Antibody substitutions against a bacterial DUF4911 domain

The binder covers a surface of a bacterial DUF4911 domain-containing protein where strands, loops and part of a helix come together, mixing exposed leucines with charged and polar side chains. Every structure and binding outcome described here is a computer prediction rather than a measurement.

Target sequence: MQVLPEECSVRNYLIDPYQIHYLRFIIEAYPGMAVVSTVDSTLGLVSIAVAPGCESDILQILEAERETLKLSEVDLNS

Starting antibody Fv: VH: EVQLVESGGGLVQPGGSLRLSCAASGLTISDYYMSWVRQAPGKGLEWVSVFLPDGSTNNADSVKGRFTISRDNSKNTLYLQMNSLRAEDTAVYYCARPISNVHMGVWGQGTTVTVSS VL: DIQMTQSPSSLSASVGDRVTITCRASQSSSSVINWYQQKPGKAPKLLIYAGEWLESGVPSRFSGSGSGTDFTLTISSLQPEDFAIYYCQEADLGTHLYTFGPGTKVDIK

A model of the two together, with the target as the first chain:
């Protein structure tokens, strides 16, 4: 049974491109909670795949860093 | 300090051609999305064309097939080749650079193109 | 393909007034909203990016808010130097198309 894609939540953000490495560093400090993927490094577009049950923890981390990183959540439903 | 300086505007007859230049200093234009935006007299802003860092381009429908954006990295200069010019292409043309988030944080002073018979 | 609206198209206000300009995006997905100020004879100047973030050097009386398709630029206390036309701009992240709204002219009474 493969249900991980449907149970993982994905959120997309615009970020200062020079801060992508810092975002990845912050998220990777919490093993197993989320994965950061760079969608477009020049735009500063990143995707964060959040493990089931970790959503509120990840959102708290992101909210704490929101001003520093100039995060703006975007919806990529084309 | 980052500066963008447009040149190459002028008076041209309908059907003619012009090439606009945008010389950049204080930044390496190949690292960024670069755009042309125009403004007809007494009108609002209209995006014209974008050059992406990967070398691809996109044009507004109003200029597709007539305008070509290009870049010379050795001269740190963006170009807009305008062919088959029409009266409605009369405008001030600005070169603009997004800083990081698809917003145009640096603008040149503009160069004026007048298409008139 | 992306069509934006702004309201009002023009307004007159006194120094010290709170001014609100609204912008409706064509869709709420794959797009961000930026705000620009343009004074007569000058190039546009970025004020607010990605709906809410103040560009460096822009006075704090300017703010942006909104979500979905409805976005607002607010000037908390209008100053004489704020006489200008204000444009919102939608940037489509998937297609790399950019669309400016028609503009809002702010006149000082």
């Amino acid at each position: 049974m493969q249900v991980l894609p449907e149970e993982c939540s994905v959120r997309n953000y615009l970020i200062d491109p020079y801060q992508i490495h810092y975002l990845r560093f912050i998220i990777e400090a919490y093993p197993g909670m989320a994965v950061v993927s760079t969608v477009d490094s020049t735009l500063g577009l990143v995707s964060i795949a959040v493990a089931p049950g970790c959503e509120s923890d990840i959102l708290q981390i992101l909210e704490a860093e929101r001003e520093t990183l100039k995060l703006s959540e975007v919806d990529l439903n084309s | 300090e980052v500066q963008l300086v447009e040149s190459g505007g002028g008076l041209v007859q309908p059907g003619g051609s012009l090439r606009l230049s945008c010389a950049a200093s204080g930044l390496t234009i190949s690292d960024y999305y670069m755009s042309w935006v125009r403004q007809a007299p007494g009108k609002g802003l209209e995006w014209v064309s974008v050059f992406l860092p990967d070398g691809s381009t996109n044009n507004a429908d109003s200029v597709k097939g007539r305008f070509t954006i290009s870049r010379d990295n050795s001269k740190n200069t963006l170009y807009l080749q305008m062919n088959s010019l029409r009266a409605e292409d009369t405008a001030v043309y600005y070169c603009a650079r997004p800083i990081s988030n698809v917003h145009m944080g640096v603008w040149g002073q503009g160069t004026t193109v007048t298409v008139s018979s | 393909d992306i069509q934006m609206t702004q309201s009002p198209s023009s307004l007159s206000a006194s120094v010290g007034d709170r001014v609100t300009i609204t912008c409706r995006a064509s869709q709420s997905s794959s797009s961000v909203i930026n705000w620009y100020q343009q004074k007569p004879g000058k190039a546009p100047k970025l004020l607010i990016y990605a709906g809410e973030w103040l560009e460096s050097g822009v006075p704090s009386r300017f703010s942006g808010s909104g979500s979905g398709t409805d976005f607002t630029l607010t000037i908390s206390s209008l100053q004489p130097e704020d006489f200008a036309i204000y444009y919102c701009q939608e940037a489509d992240l998937g297609t790399h198309l950019y669309t400016f709204g028609p503009g809002t002219k702010v006149d000082i009474k």

Residues are numbered sequentially along each chain, not by an antibody numbering scheme. Binder residues are marked VH or VL, and unmarked residues belong to the target. Each mutant is built on and compared with the current lead, the best design so far, which at first is the starting Fv.

1. Would VL Leu93Lys hurt the binder's grip on the target? Yes, it is predicted to weaken binding greatly. VL Leu93, in CDR-L3, rests against Leu14 and Val74, whereas the lysine mutant finds no reliable binding position. Burying a charge between such nonpolar side chains costs it its surrounding water, a likely reason for the decline. The leucine stays.

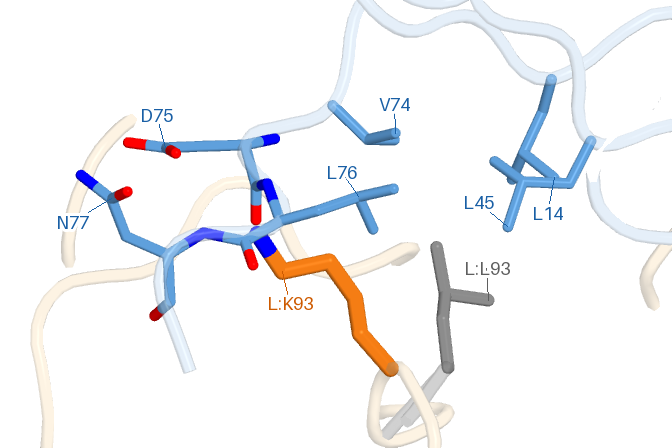
VL Leu93Lys is overlaid on the lead's pose near Leu14, Val74 and Leu76, with the old side chain gray, the new one orange and target residues blue. The close-ups each come from a single predicted structure, whose polar contacts are dashed; the text goes by what most predictions agree on, which may be fewer bonds.

2. Does the pair VL Glu52Phe and VL Trp53Tyr damage binding? It does; predicted binding suffers severely. In CDR-L2, VL Glu52 forms a salt bridge with Arg66 on the target's helix. VL Trp53 lies against Arg66, Glu67, Lys70 and Leu71, and hydrogen-bonds to Ser72 and the Leu71 backbone. The mutant cannot be placed on the target with confidence. Phenylalanine cannot form the salt bridge, and tyrosine offers a smaller ring with a differently placed donor, so either could be responsible. Neither is kept.

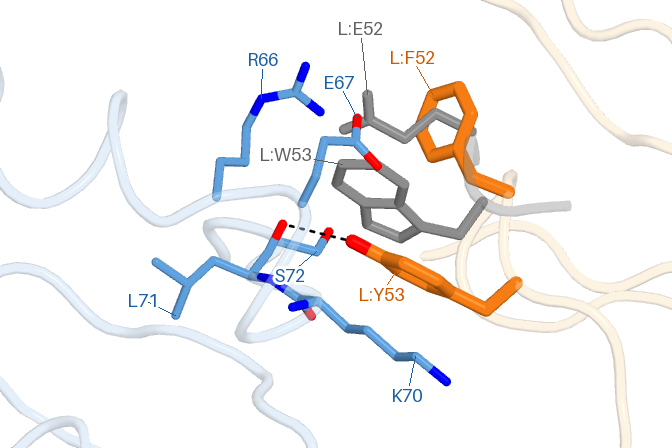
VL Glu52Phe and VL Trp53Tyr appear with Arg66, Glu67, Lys70, Leu71 and Ser72.

3. If we introduced VH Ser100Asp and VL Ser29Thr, should we expect the binder to improve? No, expect no meaningful change. VH Ser100, in CDR-H3, grazes Thr42 and Leu43, and the aspartate grazes only Leu43. VL Ser29, in CDR-L1, brushes Asp75 and Asn77, and the threonine only Asp75. Such light contacts probably leave little to gain or lose, and the lead is unchanged.

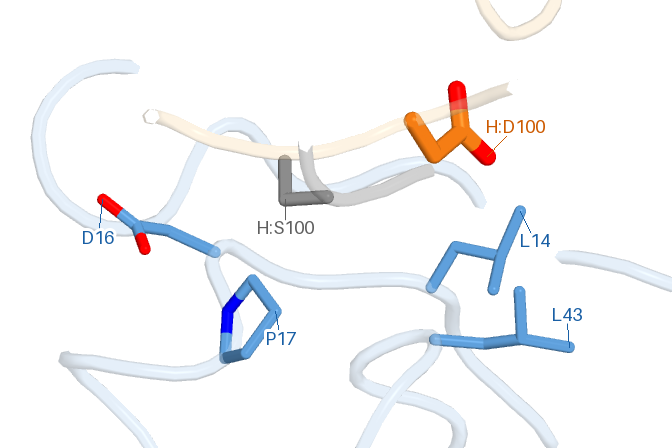
VH Ser100Asp is shown with Leu14, Asp16, Pro17 and Leu43.

4. Would VL Trp53Glu loosen the binder's hold? Yes, modelled binding is far weaker. The tryptophan's broad contact with the stretch from Arg66 to Ser72 gives way to a complex with no dependable arrangement. Glutamate might seem a good partner for Arg66 and Lys70, but it lacks the flat ring that covers their long side chains, has no side-chain donor when charged, and may be repelled by Glu67. This single substitution shows that the tryptophan matters in its own right, and it is retained.

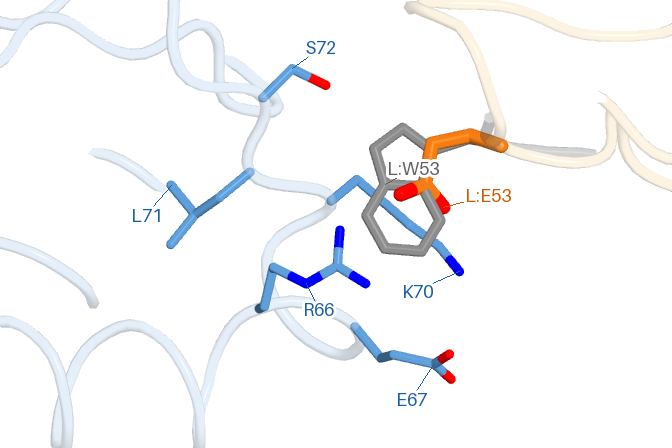
VL Trp53Glu is overlaid on the lead's pose beside Arg66, Glu67, Lys70, Leu71 and Ser72.

5. Do VL Ser29Asp and VL Leu93Arg together harm binding? They do; predicted binding falls sharply. The serine's light touch on Asp75 and Asn77 and the leucine's packing against Leu14 and Val74 are replaced by no trustworthy pose at all. Arginine probably meets the same difficulty as lysine in this nonpolar spot, though this mutant cannot exclude a contribution from the aspartate. Both are dropped.

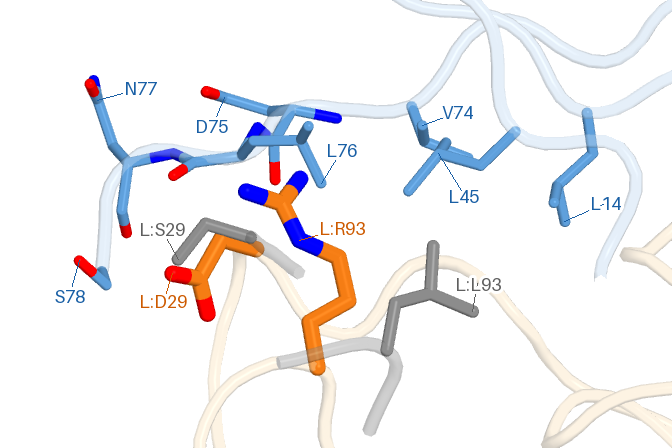
VL Leu93Arg and VL Ser29Asp are overlaid on the lead's pose near Leu14, Val74, Asp75 and Asn77.

6. If we introduced VL Gly94Asn, should we expect a better binder? Yes, improvement is expected. The CDR-L3 glycine makes no lasting contact, while asparagine hydrogen-bonds to the backbone of Leu76. VL Ser29 also gains hydrogen bonds to the Asp75 backbone, including one from its own backbone. An amide suits the exposed peptide groups of this target loop, and replacing a flexible glycine may also steady CDR-L3. This mutant becomes the current lead.

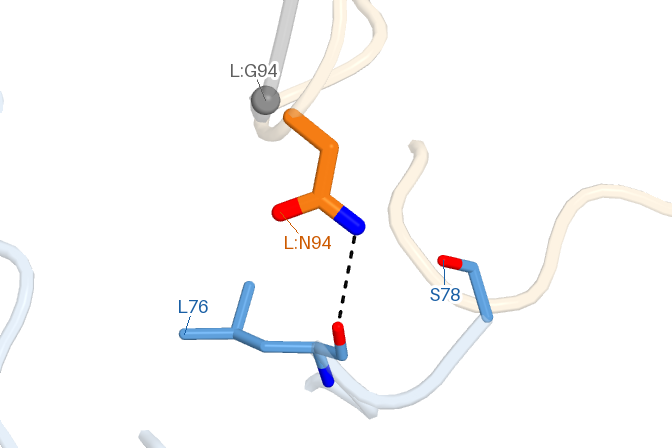
VL Gly94Asn is shown with Leu76 and Ser78.

7. Would VL Asn94Met hurt the binder's grip? No, predicted binding holds steady. Methionine exchanges the hydrogen bond to the Leu76 backbone for packing against that same residue. The hydrogen bond therefore looks replaceable: what counts may be reaching Leu76 by either means, or simply not having glycine here. The lead keeps asparagine.

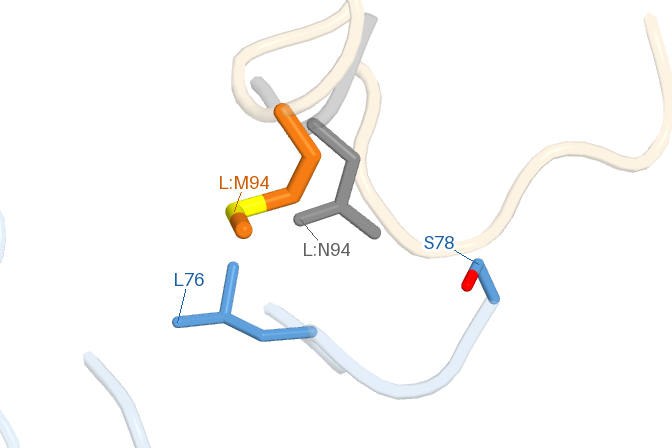
VL Asn94Met appears beside Leu76 and Ser78.

8. Does combining VH Leu52Gly with VH Ile99Ala damage binding? It doesn't; predicted binding improves. Neither position, in CDR-H2 and CDR-H3 respectively, holds a steady contact before or after, so the contacts do not explain the gain. Removing bulk might let the loops settle more comfortably, but neither substitution can be credited individually. Both pass into the new lead.

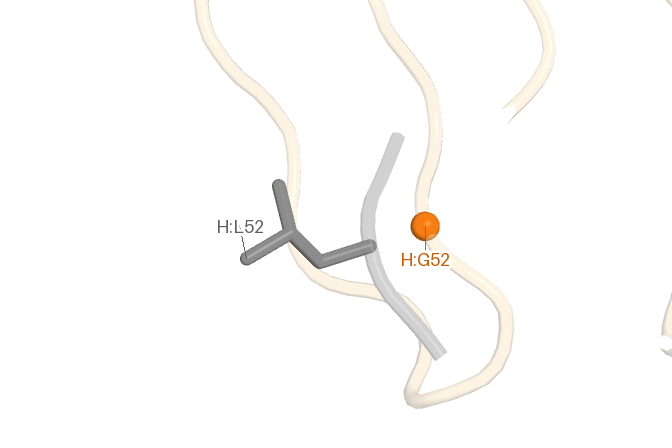
VH Leu52Gly is shown with no target residue close enough to be drawn.

9. If we introduced VH Val102Thr, should we expect the binder to improve? No, expect about the same binding. This CDR-H3 valine sits against Leu43, and so does the threonine. The two have nearly the same branched shape, which apparently preserves the fit even with a hydroxyl in place of a methyl group. Valine remains in the lead.

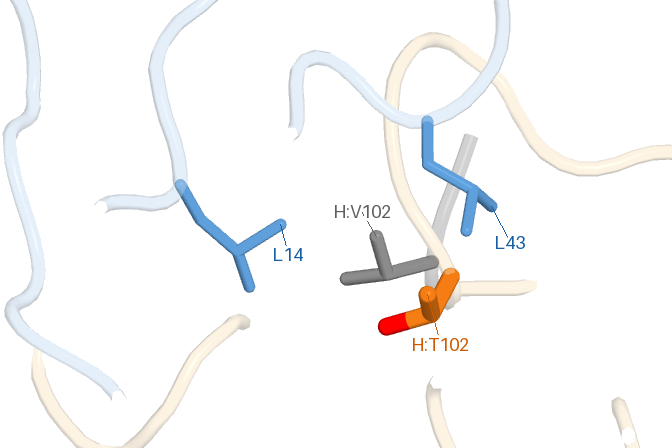
VH Val102Thr is shown with Leu14 and Leu43.

10. Would VH Asp31Glu together with VL Tyr49Met weaken the binder's hold? Yes, weaker binding is predicted. In CDR-H1, aspartate and glutamate alike only skim Thr42. VL Tyr49, a framework residue just before CDR-L2, lightly touches Lys70, and methionine has no stable contact. Losing the ring is the more drastic chemical change, but the pair does not separate the two effects. Neither is carried forward.

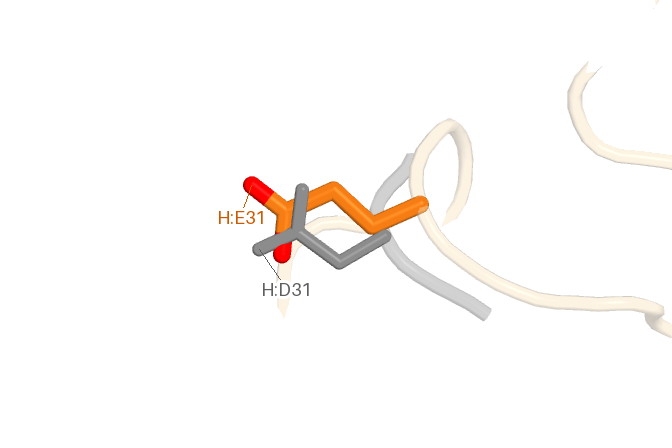
VH Asp31Glu appears with no target residue within drawing range.

11. Does VL Ser29Asp on its own damage binding? It doesn't; modelled binding is stable. In the current lead, the serine lies against Asp75 and hydrogen-bonds to the Asn77 backbone. Aspartate lies against both and hydrogen-bonds to Asn77, with no evident penalty for the like charge nearby. Although the lead has changed since mutant 5, this points to VL Leu93Arg as the main cause of that decline. The serine stays.

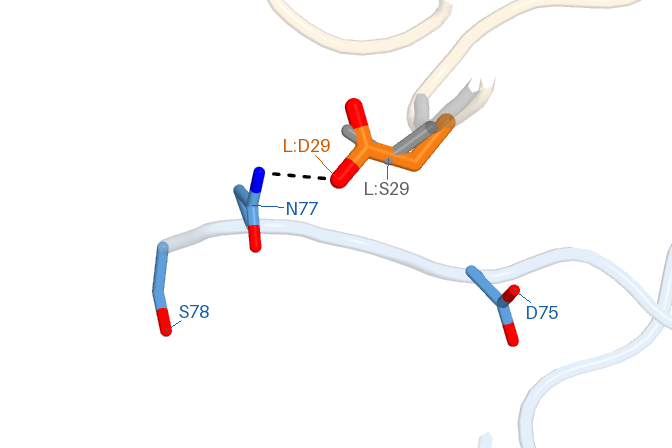
VL Ser29Asp is shown with Asp75, Asn77 and Ser78.

12. If we introduced VH Tyr33Asn, should we expect a better binder? No, expect a decline. This CDR-H1 tyrosine hydrogen-bonds to Asp40 while resting on Thr42 and Leu43, and asparagine maintains none of these contacts. It can donate hydrogen bonds too, but is probably too short to reach and has no ring to cover the leucine. A new hydrogen bond from VL Ser30 to the Leu76 backbone does not make up the loss, so the tyrosine is kept.

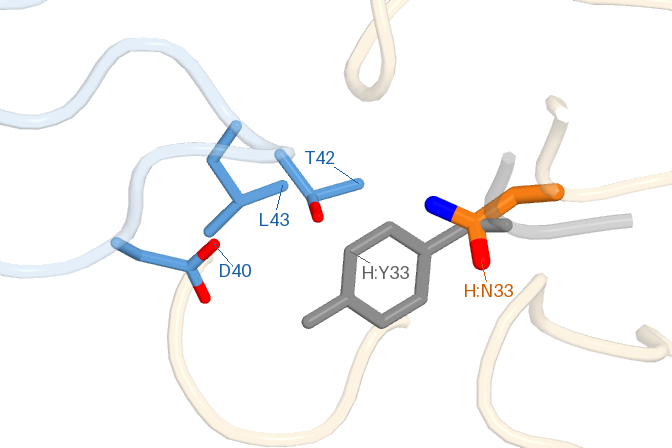
VH Tyr33Asn appears with Asp40, Thr42 and Leu43.

13. Would VL Ser29Phe hurt the binder's grip? No, binding is expected to hold steady. Phenylalanine gives up the serine's hydrogen bond to the Asn77 backbone and spreads over Asp75, Asn77 and Ser78. With threonine, aspartate and phenylalanine all tolerated, the position seems to be an open edge of the interface, where added surface brings no clear benefit. The lead is unchanged.

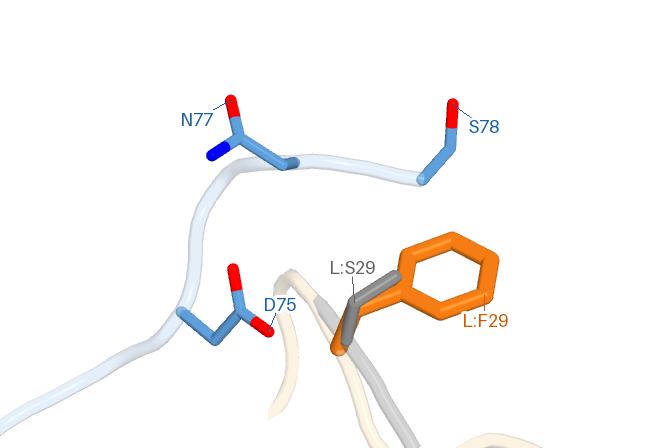
VL Ser29Phe is shown beside Asp75, Asn77 and Ser78.

14. Does VL Tyr49Leu damage binding? It does; predicted binding suffers badly. The tyrosine's glancing contact with Lys70 disappears, while VH Val102 newly meets Asp16 and Pro17. So small a lost contact does not account for so large a drop. The ring may instead support the neighboring CDR-L2 and CDR-H3 loops, which would also fit the decline with methionine in mutant 10. Tyrosine stays.

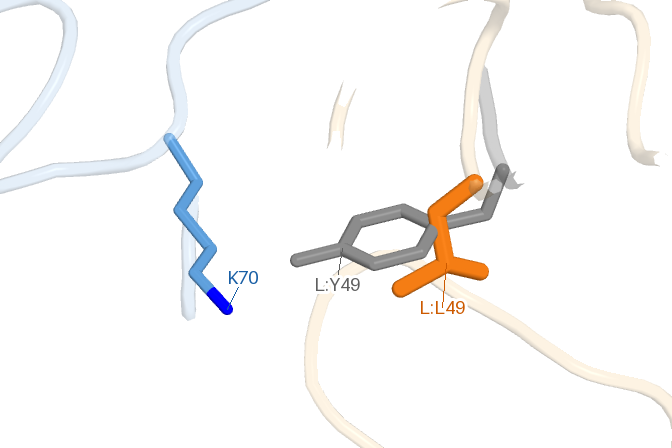
VL Tyr49Leu is shown with Lys70.

15. If we introduced VH Val102Tyr, should we expect the binder to improve? Yes, stronger binding is predicted. Of the two target leucines here, valine packs only against Leu43, while tyrosine reaches Leu14 as well. Elsewhere, VH Asn101 gains a backbone-to-backbone hydrogen bond with Leu43, VH Tyr33 packs against Asp40, and VL Ser30 hydrogen-bonds to the Leu76 backbone. In exchange, VH Pro53 leaves Thr42 and VL Leu93 leaves Leu14. Since valine-sized threonine made no difference, the benefit probably comes from a ring large enough to span both leucines. This mutant becomes the current lead.

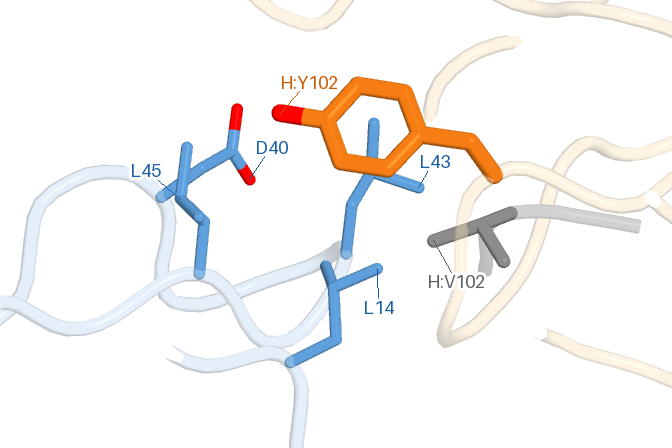
VH Val102Tyr appears with Leu14, Asp40, Leu43 and Leu45.

16. Would VH Ile29Phe loosen the binder's hold? No, modelled binding stays about level. Neither residue at this CDR-H1 position engages the target consistently. One hydrophobic side chain replaces another, apparently without disturbing the binding surface, and the lead keeps isoleucine.

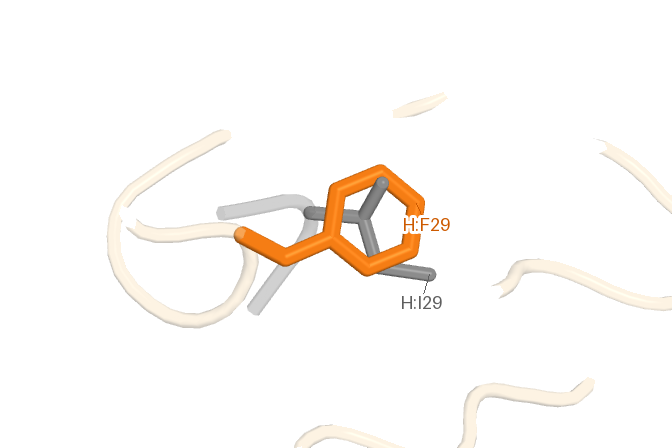
VH Ile29Phe is shown with no target residue near enough to appear.

17. Do VH Pro98Ile and VH Asn101Tyr together harm binding? They don't; predicted binding improves. In CDR-H3, isoleucine only grazes Leu43, as proline does. VH Tyr101 keeps the asparagine's backbone hydrogen bond with Leu43, adds packing against Leu14, Ile15, Asp16 and Lys70, and hydrogen-bonds to the backbones of Asp16 and Lys70. VH Ser100 gains a backbone pairing with Thr42. VL Ser30 trades its hydrogen bond to the Leu76 backbone for one to the Asp75 backbone, VL Ser29 loses its bond to Asn77, and VH Tyr33 no longer packs against Asp40. The new ring and hydroxyl offer a plausible explanation, but removing proline may also reshape the loop, so the credit belongs to the pair. Both are kept.

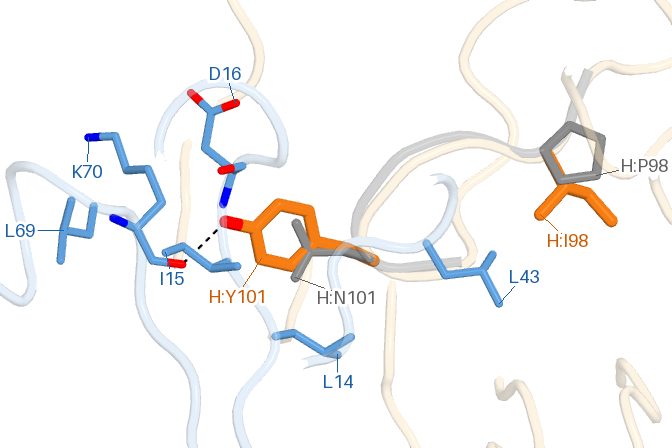
VH Asn101Tyr and VH Pro98Ile are shown with Leu14, Ile15, Asp16, Leu43 and Lys70.

Mutant 17 is the best design overall, with a confidently modelled interface and far better predicted binding than the starting Fv. It carries VL Gly94Asn and VH Leu52Gly, Pro98Ile, Ile99Ala, Asn101Tyr and Val102Tyr.

Final sequence: VH: EVQLVESGGGLVQPGGSLRLSCAASGLTISDYYMSWVRQAPGKGLEWVSVFGPDGSTNNADSVKGRFTISRDNSKNTLYLQMNSLRAEDTAVYYCARIASYYHMGVWGQGTTVTVSS VL: DIQMTQSPSSLSASVGDRVTITCRASQSSSSVINWYQQKPGKAPKLLIYAGEWLESGVPSRFSGSGSGTDFTLTISSLQPEDFAIYYCQEADLNTHLYTFGPGTKVDIK

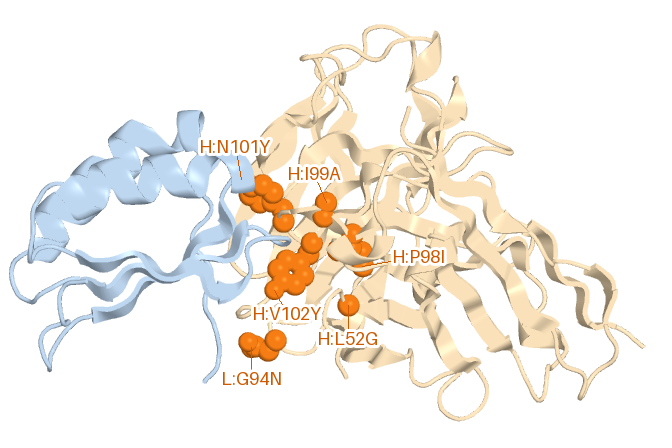
The whole final complex shows the target in pale blue and the binder in pale orange, with side chains that differ from the start as orange spheres.

The predictions favor a binder that covers Leu14 and Leu43 with aromatic rings while pairing with the exposed backbone around them. Tyrosines at VH 101 and 102 do this in the final design, helped by VL Val32 against Leu14. VH Tyr33 supplies a long hydrogen-bond donor for Asp40. On the helix side, they favor the broad ring of VL Trp53, with VL Glu52 paired to Arg66, although that glutamate is never tested alone. Toward the target's C-terminus, they favor nonpolar VL Leu93 against Val74 and Leu76, backbone hydrogen bonds from VL Ser30, and asparagine or methionine over glycine at VL 94. VL 29 accepts varied side chains.

The models argue against a positive charge at VL 93, an acid in place of VL Trp53, a short side chain at VH 33, and an aliphatic replacement for VL Tyr49, which matters to predicted binding despite hardly meeting the target.